Target, portal protein: MISSLYKFLNNNPLLVQLIGQNRVFPIFTTDTSKPSLVYNAKSLKAEVSTYEILFSINIIWTNFDTILQIEKILNQLLHFADSSIFCNLDNYIFNSLNAGGTSCIYNPQDKRYEYTINYKITYKEN

Starting minibinder: GEQLPIIYVYSSSKNAKELIKKALSIPLKEAFGGKEIKFKVKKIKPKIDDPLGDAKGKDLYKVTVKFPDEKEKLLFYSVIDGFAKELKKLENQ

The site centred on a target strand running from Ile85 to Leu89. The binder's first strand paired with it through backbone hydrogen bonds to target Phe86, Asn88 and the adjoining Ser84. The binder's second helix lay alongside, reaching from target Phe8 and Pro13 to the loop around target Ala81. All structures here were modelled, and every effect on binding is a prediction, not a measurement.

## Trial 1: positions 6 and 51

With binder Ile6 to Thr and Pro51 to Ile, predicted binding held steady. In the first strand, Thr6 kept the backbone hydrogen bonds to target Asn88 but lost isoleucine's packing against it. Binder loop position 51 exchanged target Lys124 for Thr50. The strand pairing survived, which may explain the tolerance. Neither swap was kept.

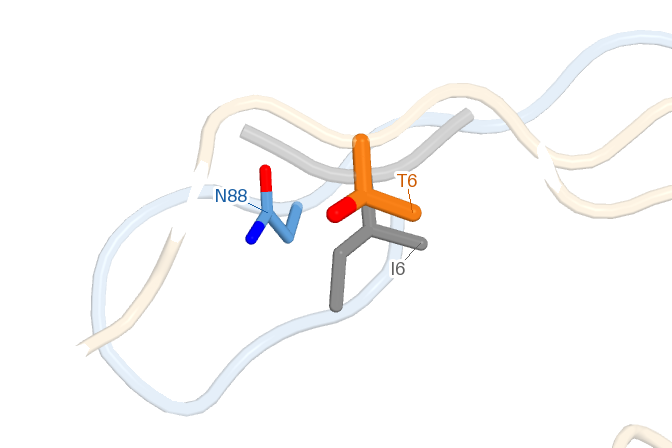
Binder Ile6 to Thr beside target Asn88, with the old side chain gray, the new one orange and target residues blue. Only one of the repeated predictions is pictured each time, with dashes for its possible hydrogen bonds; the text goes by what most predictions agree on, which may be fewer bonds.

## Trial 2: position 4

Binder Leu4 to Ile left predicted binding as it was. Both residues hydrogen-bonded to target Asn88 through the backbone, an interaction that needs no particular side-chain shape. The starting design remained the running best.

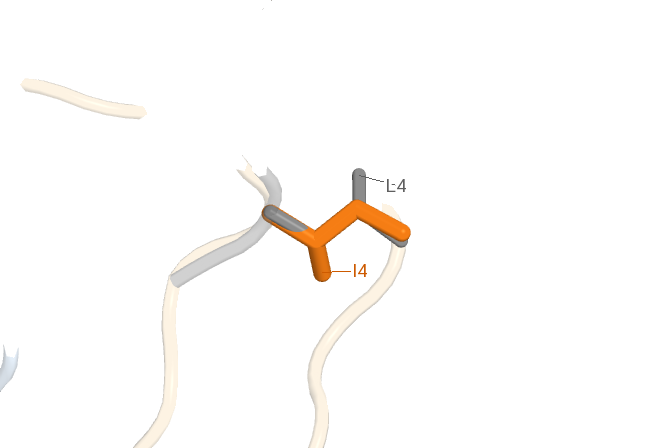
Binder Leu4 to Ile, with no target residue near enough to draw.

## Trial 3: position 88

The predicted consequence of binder Lys88 to Arg was a gain in binding. The lysine, in the second helix, had made no lasting target contact. Arginine lay against target Asp82, formed a salt bridge with it and hydrogen-bonded to target Ser84. Since the charge was unchanged, its longer reach and broad hydrogen-bonding tip probably made the difference. The swap entered the running best.

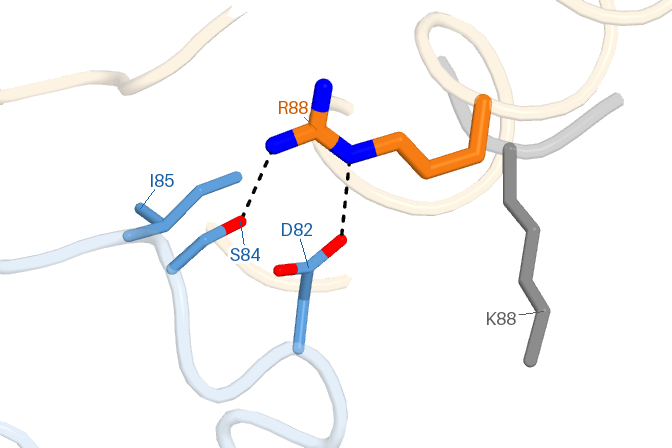
Binder Lys88 to Arg with target Asp82, Ser84 and Ile85.

## Trial 4: position 74

With binder Leu74 to Glu, predicted binding weakened sharply. The leucine, also in the second helix, had rested against target Phe8, Asn11 and Pro13, with its backbone hydrogen-bonded to target Asn12. Glutamate retained only the Pro13 contact. A carboxylate is costly to strip of water and was likely a poor match for this partly nonpolar patch. Leu74 stayed.

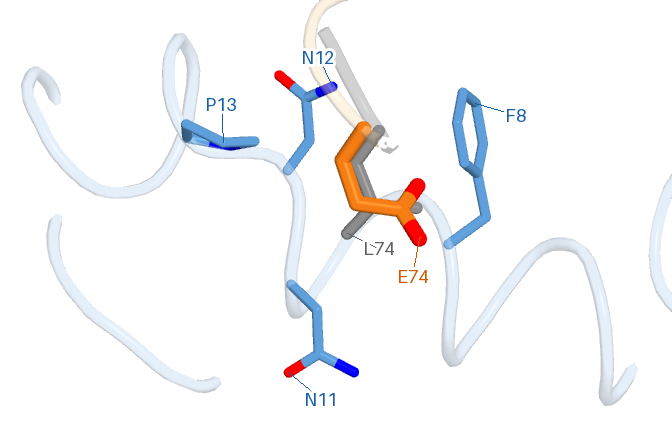
Binder Leu74 to Glu with target Phe8, Asn11, Asn12 and Pro13.

## Trial 5: position 83

Binder Phe83 to Met weakened predicted binding. Both side chains reached from the helix to target Ile85, so that contact alone did not explain the result. Several others disappeared, including binder Leu75 against target Pro13. The rigid ring may have seated the helix better than flexible methionine did. Phe83 was retained.

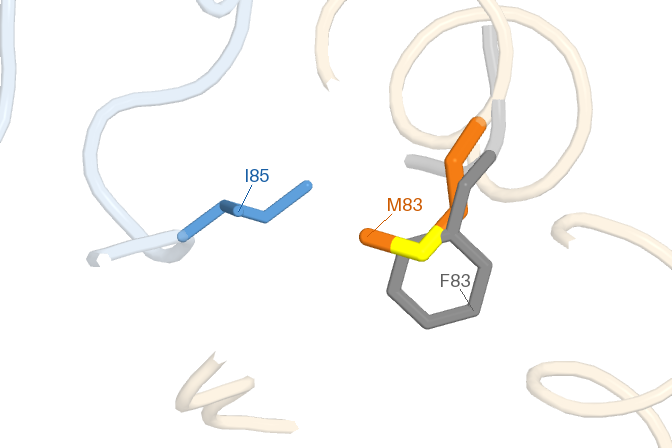
Binder Phe83 to Met beside target Ile85.

## Trial 6: position 81

For binder Asp81 to Asn, the computed result was stronger binding. Aspartate had touched target His79 and hydrogen-bonded to the backbone of target Ala81; asparagine bonded to the His79 backbone instead. An amide can donate a hydrogen bond to a backbone carbonyl, and removing a negative charge near target Asp82 may also have helped. The gain came despite the loss of binder Arg88's salt bridge, and the swap was carried forward.

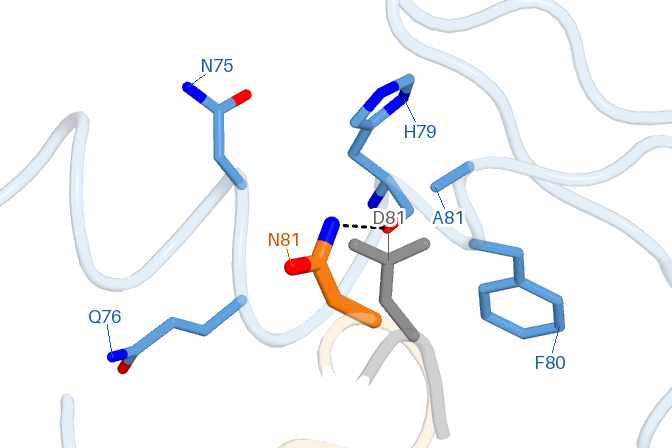
Binder Asp81 to Asn with target Gln76, His79, Phe80 and Ala81.

## Trial 7: position 3

With binder Gln3 to Asp, predicted binding was essentially unchanged. Glutamine, at the start of the first strand, had touched target Asp90 and hydrogen-bonded to its backbone. The shorter aspartate made no persistent contact, suggesting that this peripheral interaction contributed little. The swap was not adopted.

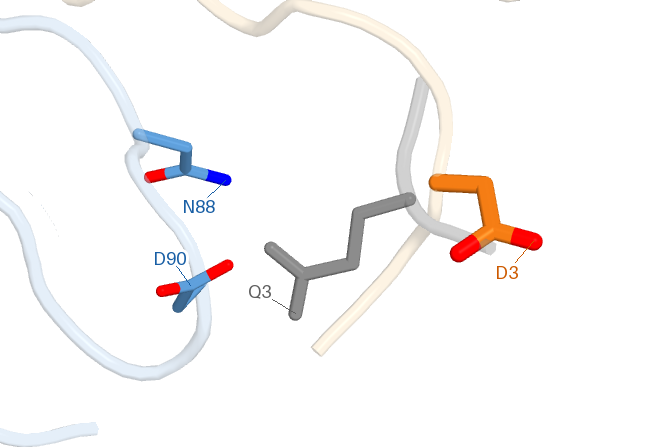
Binder Gln3 to Asp near target Asn88 and Asp90.

## Trial 8: position 6

Binder Ile6 to Gln left predicted binding about where it stood. Like threonine earlier, glutamine preserved the backbone hydrogen bonds to target Asn88 while giving up the packing. This position appeared to work mainly through its backbone. The running best kept Ile6.

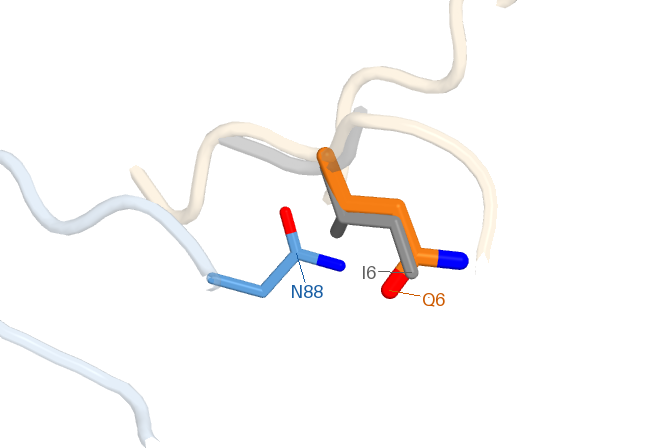
Binder Ile6 to Gln beside target Asn88.

## Trial 9: position 78

The modelled effect of binder Ser78 to Asp was a loss of binding strength. The small helix serine had only grazed target Leu14, Gln76 and Leu77. Aspartate hydrogen-bonded to target Asn12 and pressed against Leu14, but binder Leu74 lost target Phe8 and Asn11. The new bond apparently did not repay placing a charge among leucines and disturbing the neighbouring packing. Ser78 stayed.

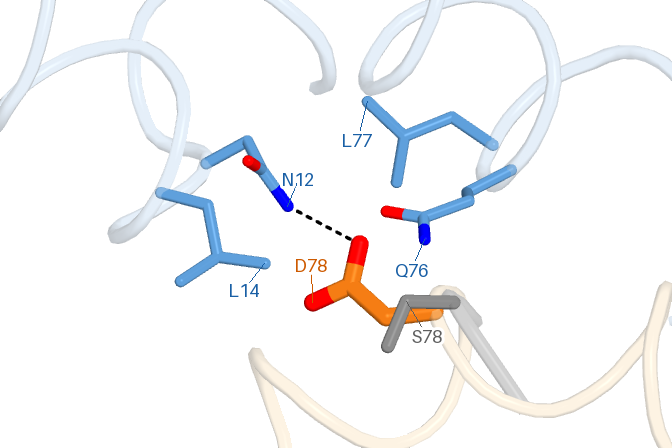
Binder Ser78 to Asp with target Asn12, Leu14, Gln76 and Leu77.

## Trial 10: position 5

With binder Pro5 to Ala, predicted binding improved. Both residues only brushed target Asn88, so direct contact offered no explanation. Proline lacks a backbone NH and restricts strand geometry, and removing it may have let the binder settle differently. Elsewhere, binder Tyr77 gained a hydrogen bond to target Asn88, and binder Arg88 recovered its bonds to target Asp82 and Ser84. Ala5 joined the running best.

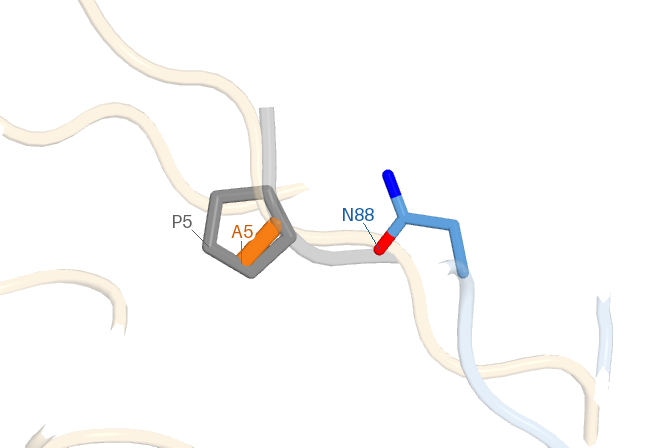
Binder Pro5 to Ala near target Asn88.

## Trial 11: position 5

Binder Ala5 to Leu made no appreciable difference to predicted binding. Leucine reached target Cys87, but binder Leu4, Ile6 and Tyr77 each lost an interaction with target Asn88. These changes may have cancelled out, consistent with the earlier gain coming from proline's removal. Ala5 was retained.

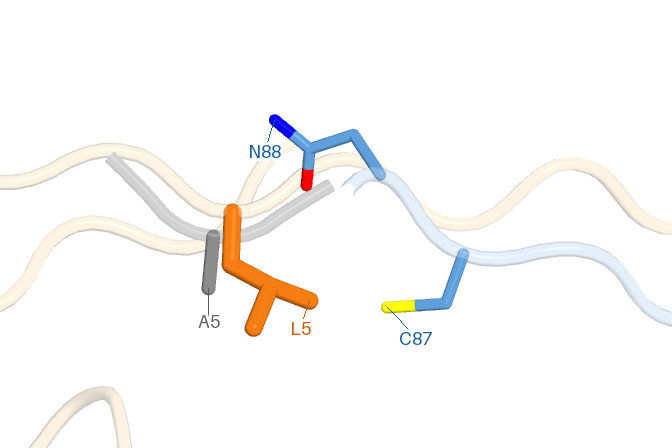
Binder Ala5 to Leu with target Cys87 and Asn88.

## Trial 12: positions 73 and 77

Together, binder Lys73 to Phe and Tyr77 to Phe brought a predicted gain in binding. In the second helix, Phe73 lay against target Asn88, which the lysine had scarcely reached. Phe77 gave up tyrosine's hydrogen bonds to that residue, kept target Phe8 and Cys87, and added target Phe94. Broader nonpolar packing plausibly outweighed the lost bonds, although neither swap was tested alone. Both were carried forward.

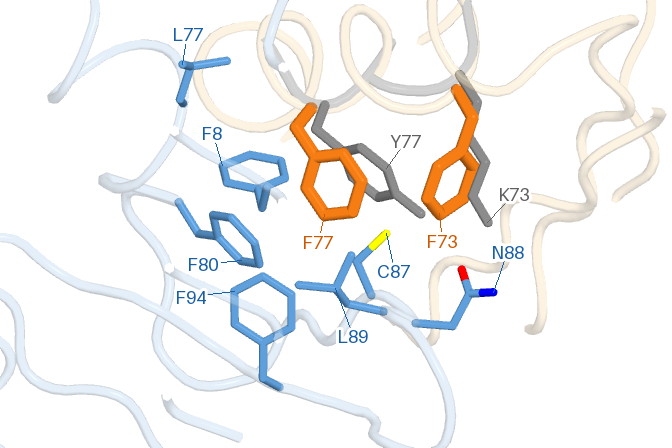
Binder Lys73 to Phe and Tyr77 to Phe, with target residues including Phe8, Cys87, Asn88 and Phe94.

## Trial 13: position 54

With binder Asp54 to Asn, predicted binding stayed level. Neither residue at this loop position held a consistent target contact, so the charge seemed to matter little. The running best was unchanged.

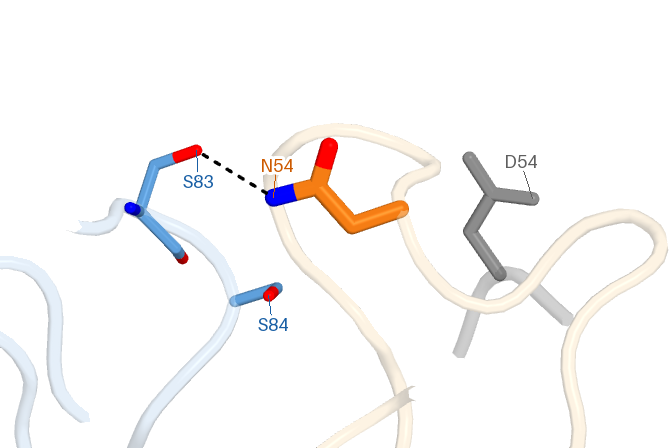
Binder Asp54 to Asn near target Ser83 and Ser84, with the old binder laid onto the new pose.

## Trial 14: positions 8 and 54

Binder Tyr8 to Ser and Asp54 to Asn left predicted binding much the same. Ser8 kept the strand's backbone hydrogen bond to target Phe86 but lost the ring's packing against Phe86 and Ile93. This time binder Asn54 bonded to the backbone of target Ser83 and touched Ser84, while binder Tyr10 gained contact with target Phe86. Either the new contacts compensated or the ring contributed little. Neither swap was kept.

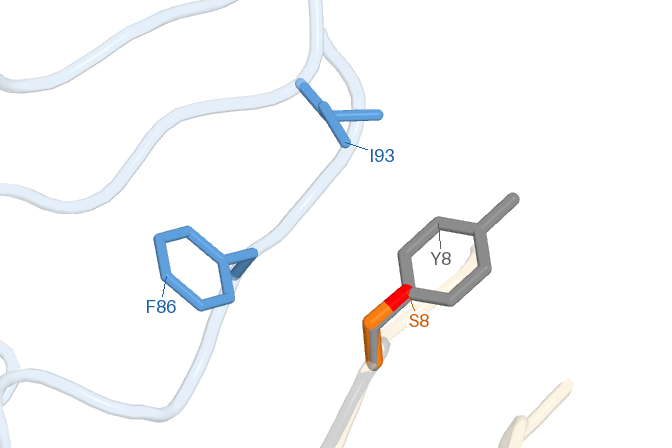
Binder Tyr8 to Ser with target Phe86 and Ile93.

## Trial 15: position 7

The computed consequence of binder Ile7 to Leu was no real difference in binding. Isoleucine had skimmed target Ile85, Phe86 and Cys87. Leucine made firmer contact with Cys87, but its strand neighbours Tyr8 and Val9 lost packing against target Phe86 and Ile85, respectively. Contact seemed to be redistributed without net benefit, and Ile7 stayed.

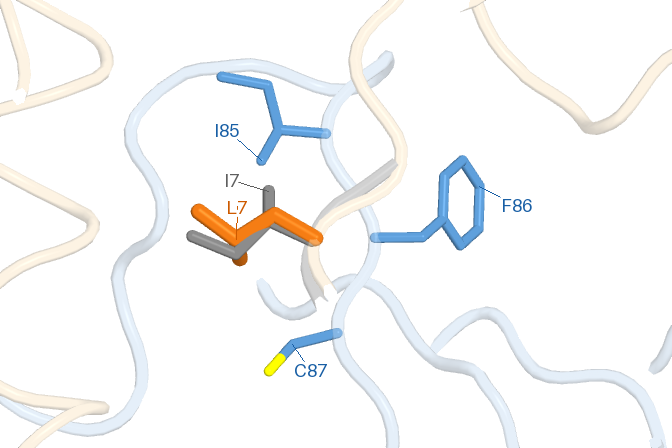
Binder Ile7 to Leu with target Ile85, Phe86 and Cys87.

## Trial 16: positions 79 and 82

With binder Val79 to Thr and Gly82 to Ala, predicted binding held steady. Neither helix position engaged the target before or after. Alanine generally suits a helix better than glycine, but the pair showed no benefit and was not adopted.

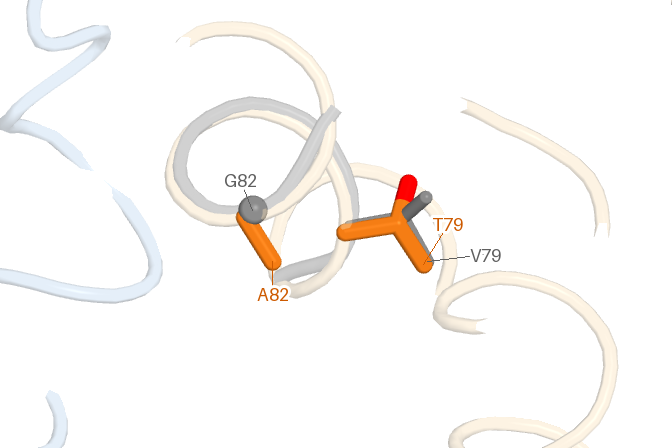
Binder Val79 to Thr and Gly82 to Ala, with no target residue near enough to draw.

## Trial 17: positions 77 and 84

Binder Phe77 to Val and Ala84 to Val weakened predicted binding. Val77 kept target Phe8 and picked up target Phe80, but lost Cys87 and Phe94. Val84 pressed against target Ala81, Asp82 and Ile85, which alanine had only approached, and binder Phe83 lost its contact with target Ile85. An underfilled pocket, crowding at position 84 or valine's poor fit to helices could each have contributed; the swaps were not separated. Both were dropped.

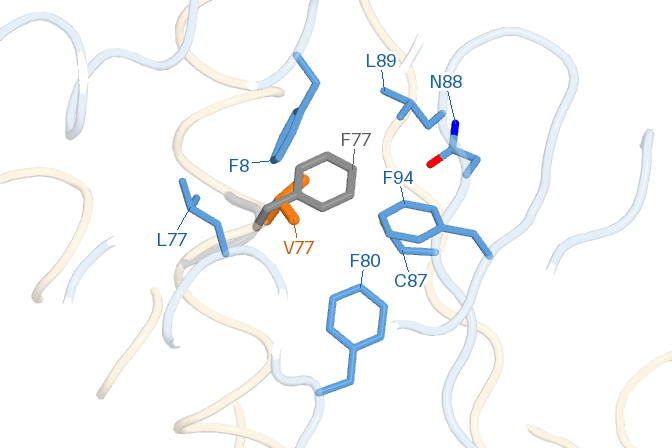
Binder Phe77 to Val, with target residues including Phe8, Phe80, Cys87 and Phe94.

## Trial 18: position 8

For binder Tyr8 to Ser alone, the prediction was no change in binding. The backbone bond to target Phe86 again survived while packing against Phe86 and Ile93 vanished. Binder Asn54 had therefore not been needed to compensate, and the tyrosine ring appeared dispensable. The running best kept Tyr8.

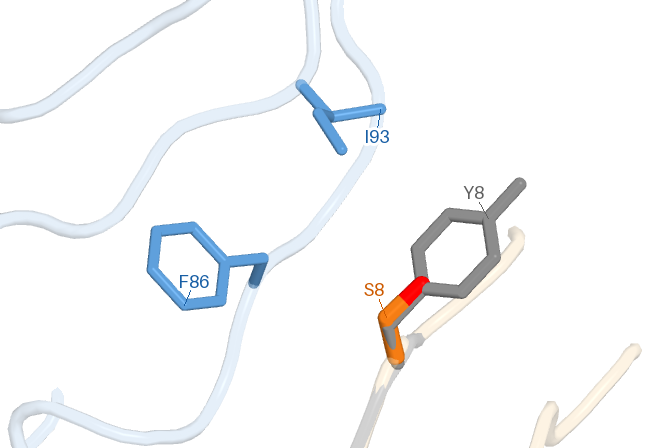
Binder Tyr8 to Ser, made alone, beside target Phe86 and Ile93.

## The final design

The best design came from trial 12 and carried Pro5 to Ala, Lys73 to Phe, Tyr77 to Phe, Asp81 to Asn and Lys88 to Arg. It was predicted to bind far better than the start, with a confidently modelled interface.

Final minibinder: GEQLAIIYVYSSSKNAKELIKKALSIPLKEAFGGKEIKFKVKKIKPKIDDPLGDAKGKDLYKVTVKFPDEKEFLLFFSVINGFAKELRKLENQ

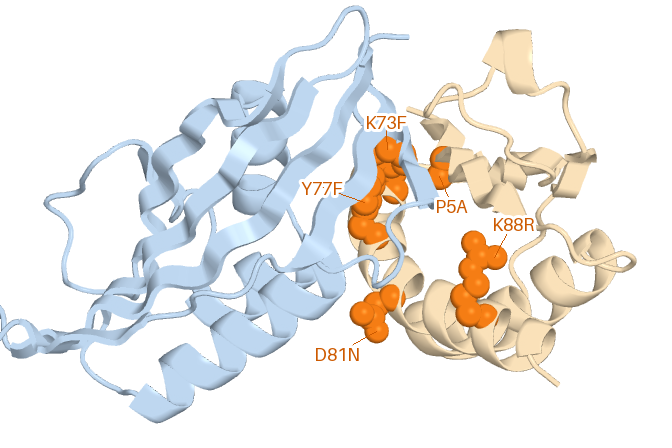
The final complex, with the target pale blue, the binder pale orange and side chains that differ from the start as orange spheres.

## What the target wants

The predictions favored a binder strand paired with target Phe86 and Asn88 through the backbone of binder positions 4, 6 and 8. The side chains tried at those positions made little difference, while alanine or leucine at binder position 5 was preferable to proline.

Side-chain preferences were concentrated on the second helix. The models favored leucine at binder position 74 against target Phe8, and phenylalanine at binder position 83 against target Ile85. Phenylalanines at binder positions 73 and 77 were favored as a pair, covering target Asn88 and the nonpolar patch of Phe8, Cys87 and Phe94. Along the target's loop, the preferred partners were a neutral amide at binder position 81 for the His79 backbone and arginine at binder position 88 for Asp82 and Ser84.

The predictions argued against acidic residues at binder positions 74, 78 and 81, methionine at 83, and valines at 77 and 84 together. Added contacts were not enough on their own, particularly when they displaced the helix's existing nonpolar packing.